Biochemist: The target is Baculoviral IAP repeat containing 5a, from Euteleosteomorpha.

Target sequence: MEPFNEEYIKMYFYENRLKTFEGWPFDEDCTCTPENMAKAGFIHTPSENSPDIAMCFFCLKELEGWEPEDDPEKEHKSHSSSCHFISLKKKVEELTVEEFFKLQKERHKFIINKSCNEAITKFEDAAKLRRAEIIKTAMGEE

Starting minibinder: MEKLESFSKVINLISKFIYEHSKGPDRDTLIDKLYDLAAKNSKNLEEFLEKFDDDKVFRYFLKKMQ

In silico complex, binder last:
């Protein structure tokens, strides 16, 4: 249930997404600047080995391997064309309360569906691994 | 700022209700109904927030689901 706390909901707003890009490797001489990344809905989600991982706060699509000439809005639409956030015609700050809750409805359904699909995948992967272990044991491997 | 806090409160109350009263595949329908009710009541945010306090949230949603 923590995906719905105040910290997470803050990412609906540009200023809060922009703050996550401390340590982002591209600066003002690029197209994929922190400002343009944040405008396109991305938050910075770096790892030890990949400082350029970013994720859309809304559709959770994770992208890495950014190049200086990449346009974040175009990349987002290309990789997640069904994202309701990137399809907005106006800023989140300009939405009525009614429009905002309709947007949140779609996100809530997406999160639930994503969690279900991930659980199914984990079950299937575990079954494949267990079958491989059974075959390995039957053939006298370690 | 106050809008963000109000939105968070409503979203958290809806999420708590879904978690406590939904048992799997019917969550999409419950999500639709609850957020549609929130959207429908959006013109009167103060009255809407009164409907979403802890005890009133459960009674309000139970009444609307019957």
């Amino acid at each position: 249930m923590e995906p719905f706390n105040e910290e997470y909901i803050k990412m609906y707003f540009y200023e809060n997404r922009l703050k996550t890009f401390e340590g982002w490797p591209f600066d003002e001489d690029c197209t994929c600047t922190p400002e343009n990344m944040a405008k396109a809905g991305f938050i910075h989600t770096p790892s030890e080995n990949s400082p350029d991982i970013a994720m859309c706060f809304f559709c959770l699509k994770e992208l890495e391997g950014w190049e200086p000439e990449d346009d974040p809005e175009k990349e987002h639409k290309s990789h997640s064309s069904s994202c309701h956030f990137i399809s907005l015609k106006k800023k989140v700050e300009e939405l009525t309360v009614e429009e905002f809750f309709k947007l949140q409805k779609e996100r809530h359904k997406f999160i639930i569906n994503k969690s279900c699909n991930e659980a199914i995948t984990k079950f299937e992967d575990a079954a494949k691994l267990r079958r491989a272990e059974i075959i390995k044991t039957a053939m006298g491997e370690e | 700022m106050e809008k963000l806090e109000s939105f968070s409160k409503v979203i958290n109350l809806i999420s708590k209700f879904i978690y406590e009263h939904s048992k799997g595949p019917d969550r999409d329908t419950l999500i639709d109904k609850l957020y549609d009710l929130a959207a429908k009541n959006s013109k009167n945010l103060e009255e809407f927030l009164e409907k979403f306090d802890d005890d009133k949230v459960f009674r309000y949603f139970l009444k609307k689901m019957q």

All structures and effects on binding here are a model's predictions, plausible guesses rather than measurements.

What does I11Y+A38L+A39Q do to the binder?

Structural biologist: Predicted affinity is about unchanged, so the starting design remains the current lead. Y11 trades the target's I9 and F100 for H108 while keeping Q104. Q39 shifts from target E98 to F101, which L38 now only grazes. These exchanges may cancel out.

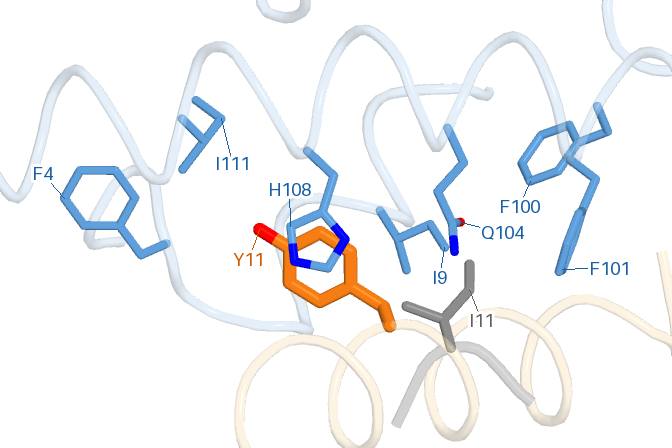
I11Y, with the old side chain gray, the new one orange, and target residues including I9, F100, Q104 and H108 blue. Here and below, any dashes link polar atoms that lie close in one sampled model; some don't hold up in repeat predictions, and the text doesn't count them.

Biochemist: What about Y35V+A39G+S42M?

Structural biologist: It gives a predicted loss, with no reliable placement on the target. Binder Y35 normally lies against target F101, Q104, K105 and H108, hydrogen-bonding to the histidine. Valine lacks that reach and glycine may loosen helix 2, though the effects can't be separated.

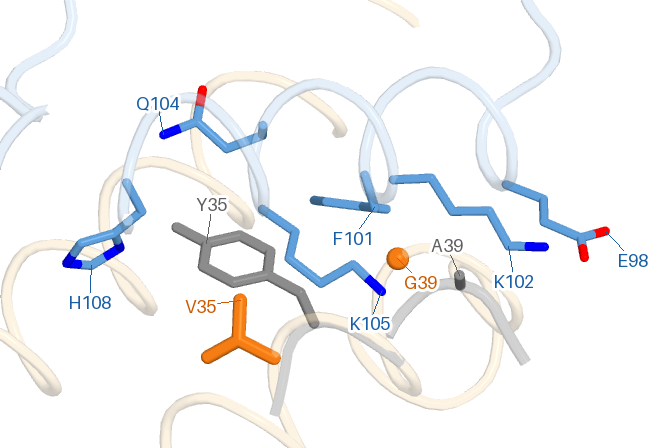
Y35V and A39G overlaid on the earlier pose, near target E98, F101, K105 and H108.

Biochemist: And S22K alone?

Structural biologist: Predicted affinity is lower, and the binding position becomes uncertain. S22 sits in a binder loop without any stable target contact, so the contacts don't explain this.

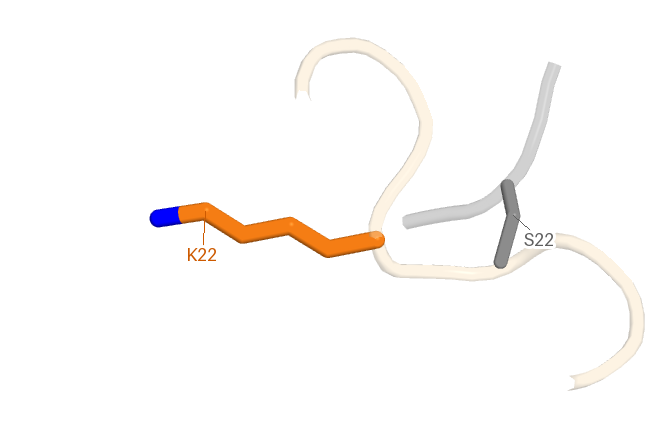
S22K overlaid on the earlier pose, with no target residue nearby.

Biochemist: How does F7W+Y35H fare?

Structural biologist: This mutant is inferior by the score and finds no clear binding mode. F7, in the binder's first helix, rests on target V97 and F100. Tryptophan may crowd that patch, or histidine may cover less surface than Y35.

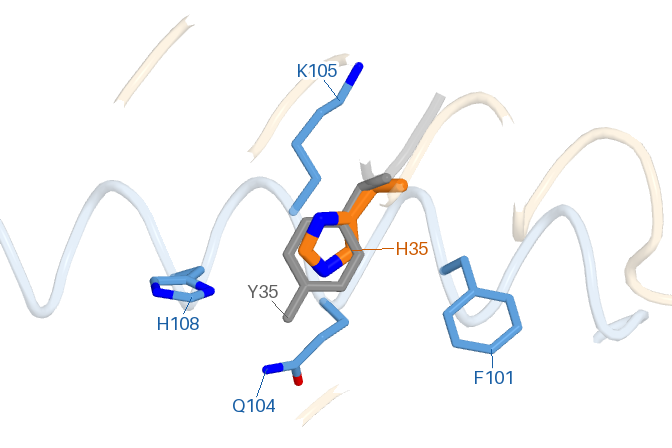
Y35H overlaid on the earlier pose, beside target F101, Q104, K105 and H108.

Biochemist: What happens with F7V+S42K?

Structural biologist: The pair is predicted to impair binding, again without a dependable pose. Both original residues touch the target's V97. Removing a ring and adding a charge could each be unfavorable beside that nonpolar side chain.

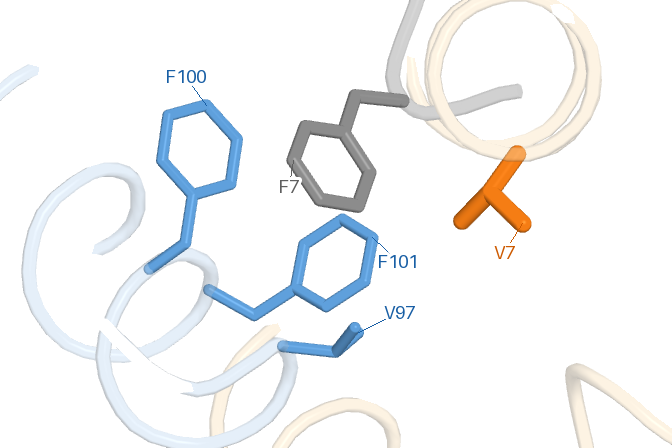
F7V overlaid on the earlier pose, near target V97, F100 and F101.

Biochemist: What does E2M do?

Structural biologist: It brings a predicted gain and becomes the current lead. Glutamate in the binder's opening loop has no steady partner, whereas methionine reaches target F101, probably a better match for an oily ring. Binder A39 also picks up that ring, while L4 loses target F13.

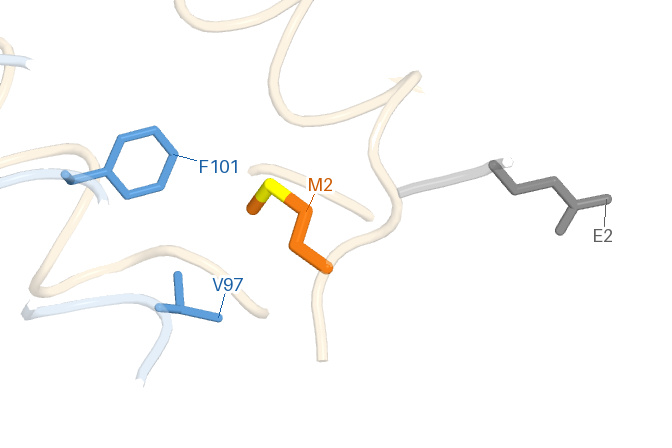
E2M near target V97 and F101, with the old binder overlaid on the new pose.

Biochemist: And F7A+V10A+K16Y on that background?

Structural biologist: Predicted affinity is far lower, and the placement is unresolved. Binder F7 covers target V97, F100 and F101, and V10 also meets F101, so the alanines probably strip away hydrophobic packing. Binder K16 has no regular contact, but its replacement may matter too.

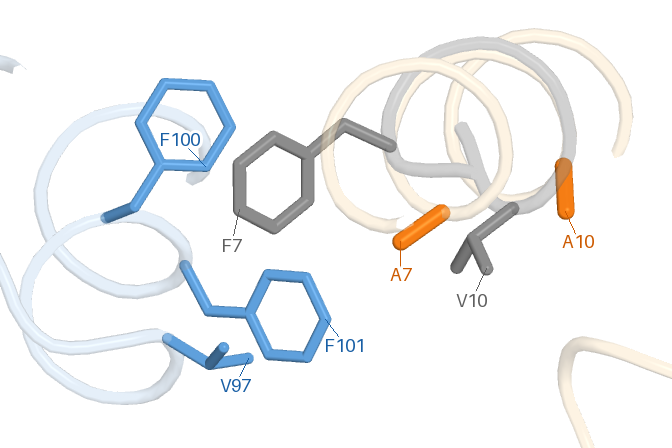
F7A and V10A beside target V97, F100 and F101.

Biochemist: How about I11V+Y19E?

Structural biologist: That is superior by the score, and both helix 1 mutations carry forward. V11 keeps target I9 and Q104, while E19 gives up a faint touch on target M1. Binder F7 gains I9 and Q104 but leaves V97, and Y35 loses a hydrogen bond to Q104. The smaller valine may let F7 settle differently, though neither mutation is isolated.

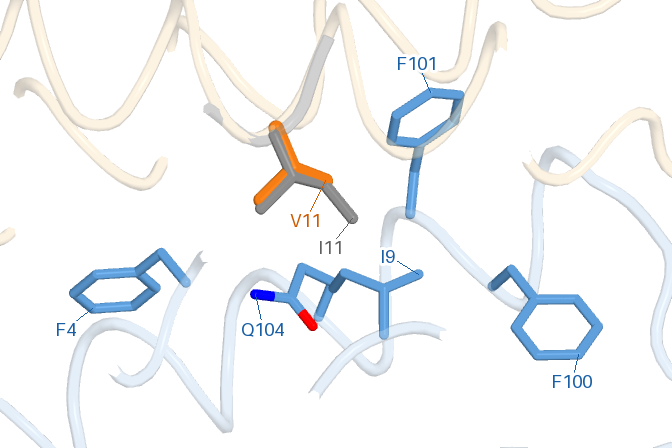
I11V among target F4, I9, F100 and Q104.

Biochemist: What comes of S42R?

Structural biologist: A large predicted loss, with no trustworthy pose. This binder loop serine lies against target V97 and F101, where a long, charged arginine is probably hard to accommodate.

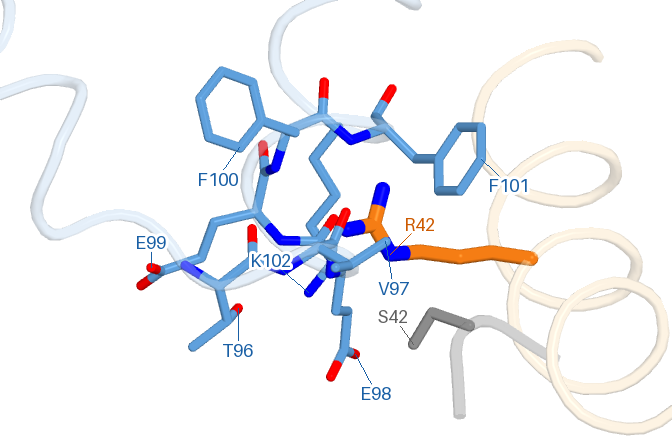
S42R overlaid on the earlier pose, near target V97, E98 and F101.

Biochemist: And N12Q+I18V+A39I?

Structural biologist: Together they are predicted to improve binding, making this the current lead. In helix 2, A39 meets only target E98, whereas I39 also reaches F101 and K102. Q12 firms up a marginal contact with target N5, and V18 drops one with H108. Binder V11 adds target F4, and D32 forms a salt bridge with target K105. The broader packing plausibly helps, but the credit belongs to the set.

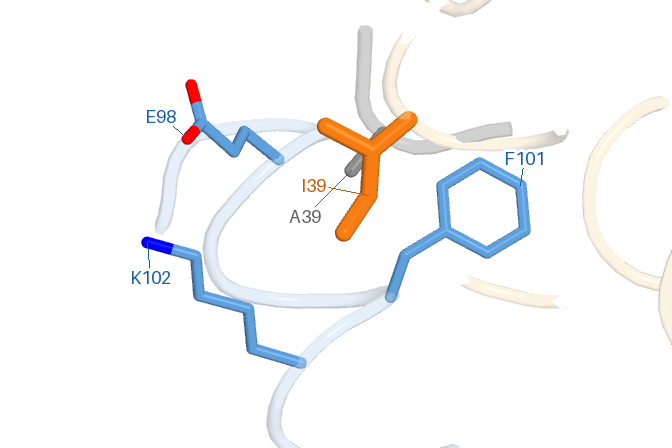
A39I beside target E98, F101 and K102.

Biochemist: What is the result for V10F+Q12H+D36Y?

Structural biologist: Predicted affinity is lower. F10 meets target F101 just as valine does, while H12 loses target N5 and only brushes F4. Y36 finds no steady partner in place of the aspartate's salt bridge to target K105. Losing those polar partners may be the cost.

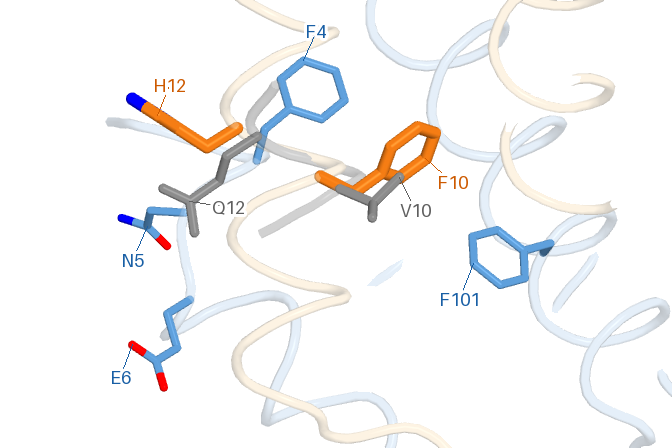
Q12H and V10F with target F4, N5 and F101.

Biochemist: And F7Y+S42Q?

Structural biologist: It is inferior by the score. Y7 keeps target F100 and F101 but exchanges I9 and Q104 for V97, while Q42 keeps V97 and loses F101. The added hydroxyl or the longer loop residue may shift the fit, since binder D32 also loses its bridge to target K105.

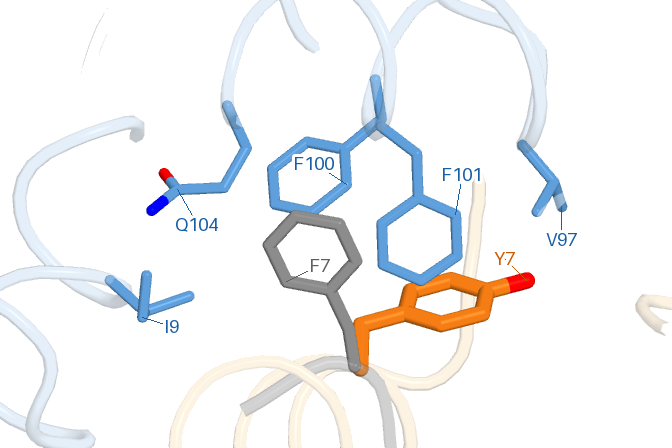
F7Y among target I9, V97, F100, F101 and Q104.

Biochemist: How does M2I+R27A+L45W compare?

Structural biologist: Predicted affinity is higher, and all three join the current lead. I2 retains target V97 and F100, and W45 in helix 3 meets F101 as leucine does. A27 nearly lets go of target I112, and binder D32 loses target K105. Tryptophan may offer F101 a broader face, but the contacts don't clearly explain the gain.

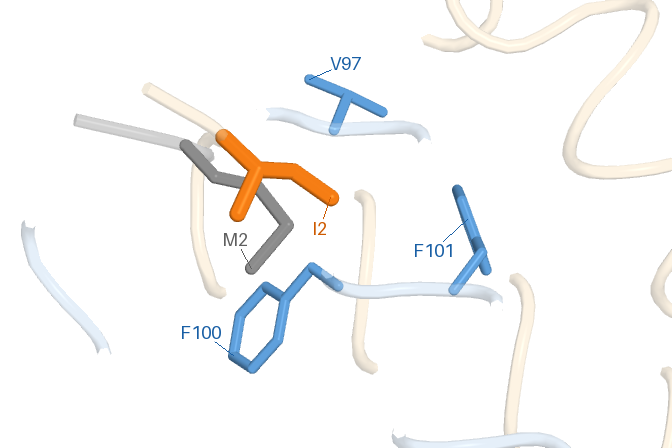
M2I near target V97, F100 and F101.

Biochemist: What about Y35T by itself?

Structural biologist: It causes a large predicted loss. Threonine still touches target F101 and K105 but loses Q104 and H108, including the hydrogen bond. Binder S42 and W45 also slip off target V97 and F101, respectively. This single mutation suggests that the tyrosine's long ring and hydroxyl help seat the wider interface.

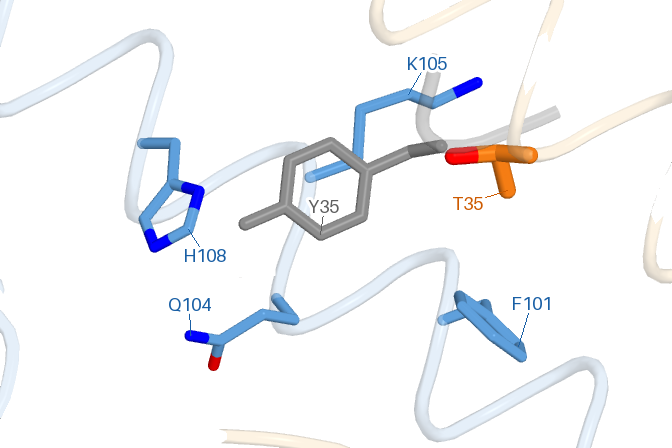
Y35T beside target F101, Q104, K105 and H108.

Biochemist: And F61Y?

Structural biologist: It is predicted to impair binding. Neither residue at this helix 4 position steadily touches the target, and binder D32 and W45 even gain contacts. The interface offers no explanation, though the hydroxyl might disturb the binder's own packing.

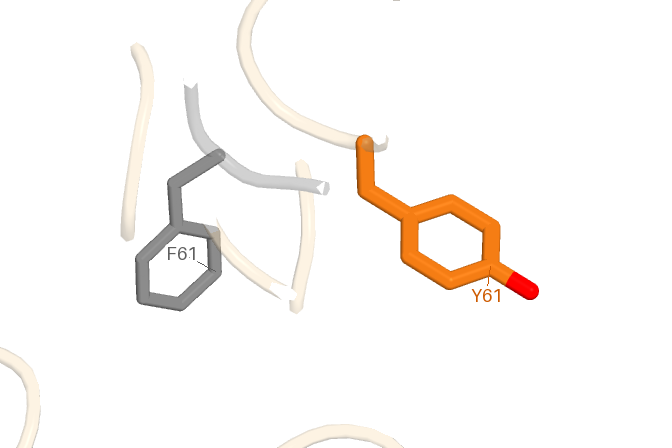
F61Y, with the old binder overlaid on the new pose and no target residue nearby.

Biochemist: What does I2M+F7V+S42R give?

Structural biologist: Far lower predicted affinity. M2 and R42 keep their predecessors' partners, while V7 holds target F100 and F101 but loses I9 and Q104. Binder S8 loses I9 too. Valine seems too short, although S42R, unfavorable alone earlier, may contribute.

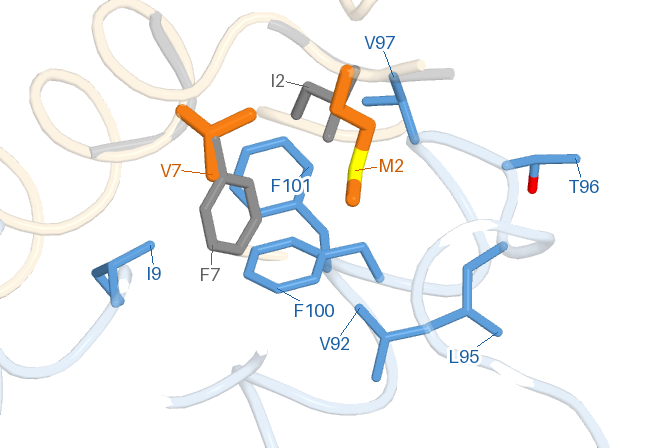
F7V and I2M near target I9, V97, F100 and F101.

Biochemist: How about M1G+L34A+Y35T?

Structural biologist: That mutant is far inferior by the score and can't be placed with confidence. Glycine removes the binder side chain that touches target F13 and E93, while binder L34 has no steady target partner. Y35T could account for the loss, given its effect alone.

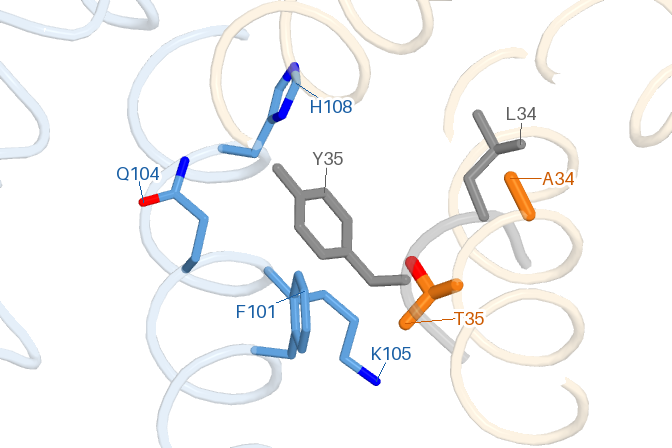
Y35T and L34A overlaid on the earlier pose, near target F101, Q104, K105 and H108.

Biochemist: And L4F+E20K+Y35T?

Structural biologist: Another large predicted loss, without a settled pose. In the current lead, L4 lies on target I9 and K10, and E20 makes no lasting contact. With Y35T present, little can be inferred about either.

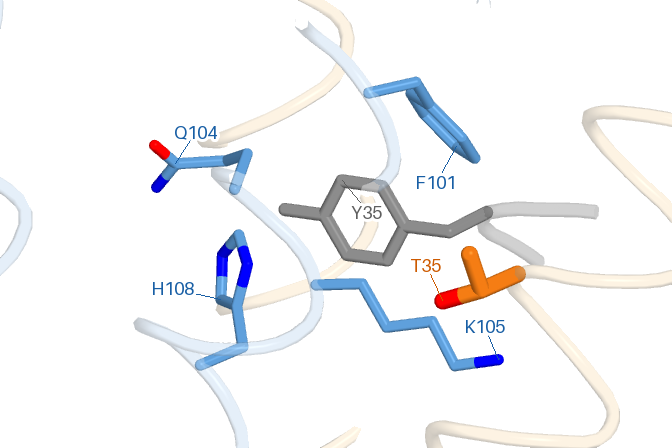
Y35T with target F101, Q104, K105 and H108.

Biochemist: What does I2M do alone?

Structural biologist: Predicted affinity is essentially level, so isoleucine stays. Methionine keeps target V97 and swaps F100 for F101. Binder L4 gains target F13, while binder E5 approaches the like-charged target E6. Either hydrophobic residue seems to serve, which points to F7V, S42R or both in the earlier triple mutant.

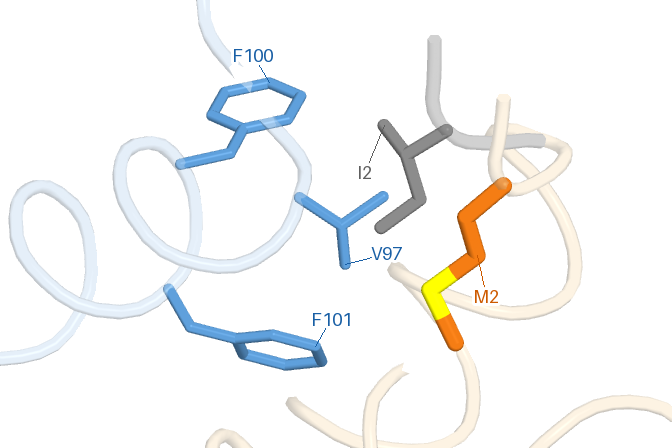
I2M beside target V97, F100 and F101.

Biochemist: Which design comes out best overall?

Structural biologist: The one carrying E2I+I11V+N12Q+I18V+Y19E+R27A+A39I+L45W. It is far superior to the start by the score, and its interface is predicted with confidence.

Final sequence: MIKLESFSKVVQLISKFVEEHSKGPDADTLIDKLYDLAIKNSKNWEEFLEKFDDDKVFRYFLKKMQ

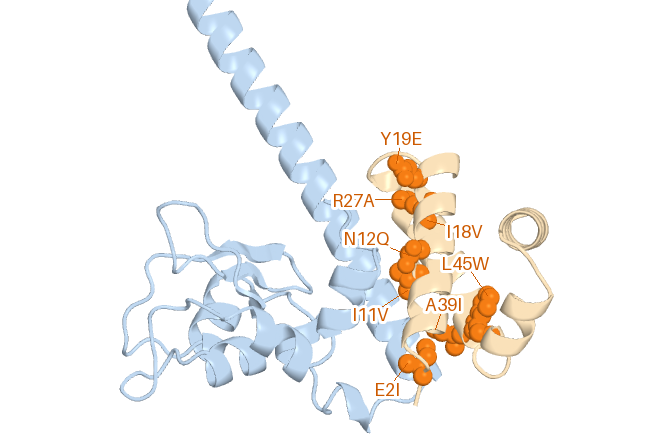
The final complex, with the target pale blue, the binder pale orange and side chains that differ from the start as orange spheres.

Biochemist: So what does this target want from a binder?

Structural biologist: The predictions favor hydrophobic cover over the target's V97, F100 and F101. The binder supplies it with isoleucine or methionine at position 2 and phenylalanine at 7, supported by V10 and A38. I39 and W45 also meet that patch, though each arrives alongside other mutations.

Binder Y35 is the best-supported anchor, spanning target F101 to H108 and hydrogen-bonding to the histidine. Nearby, the acidic binder residues D32 and D36 pair with target K109 and K105. Along helix 1, L4, V11 and Q12 meet the target's N-terminal segment.

The predictions argue against shrinking Y35 or putting arginine at 42, where every mutant that replaces the small serine does worse. So does every mutant that replaces F7, although none changes it alone. Even away from the interface, S22K and F61Y bring predicted losses, so a position without target contacts isn't necessarily free to change.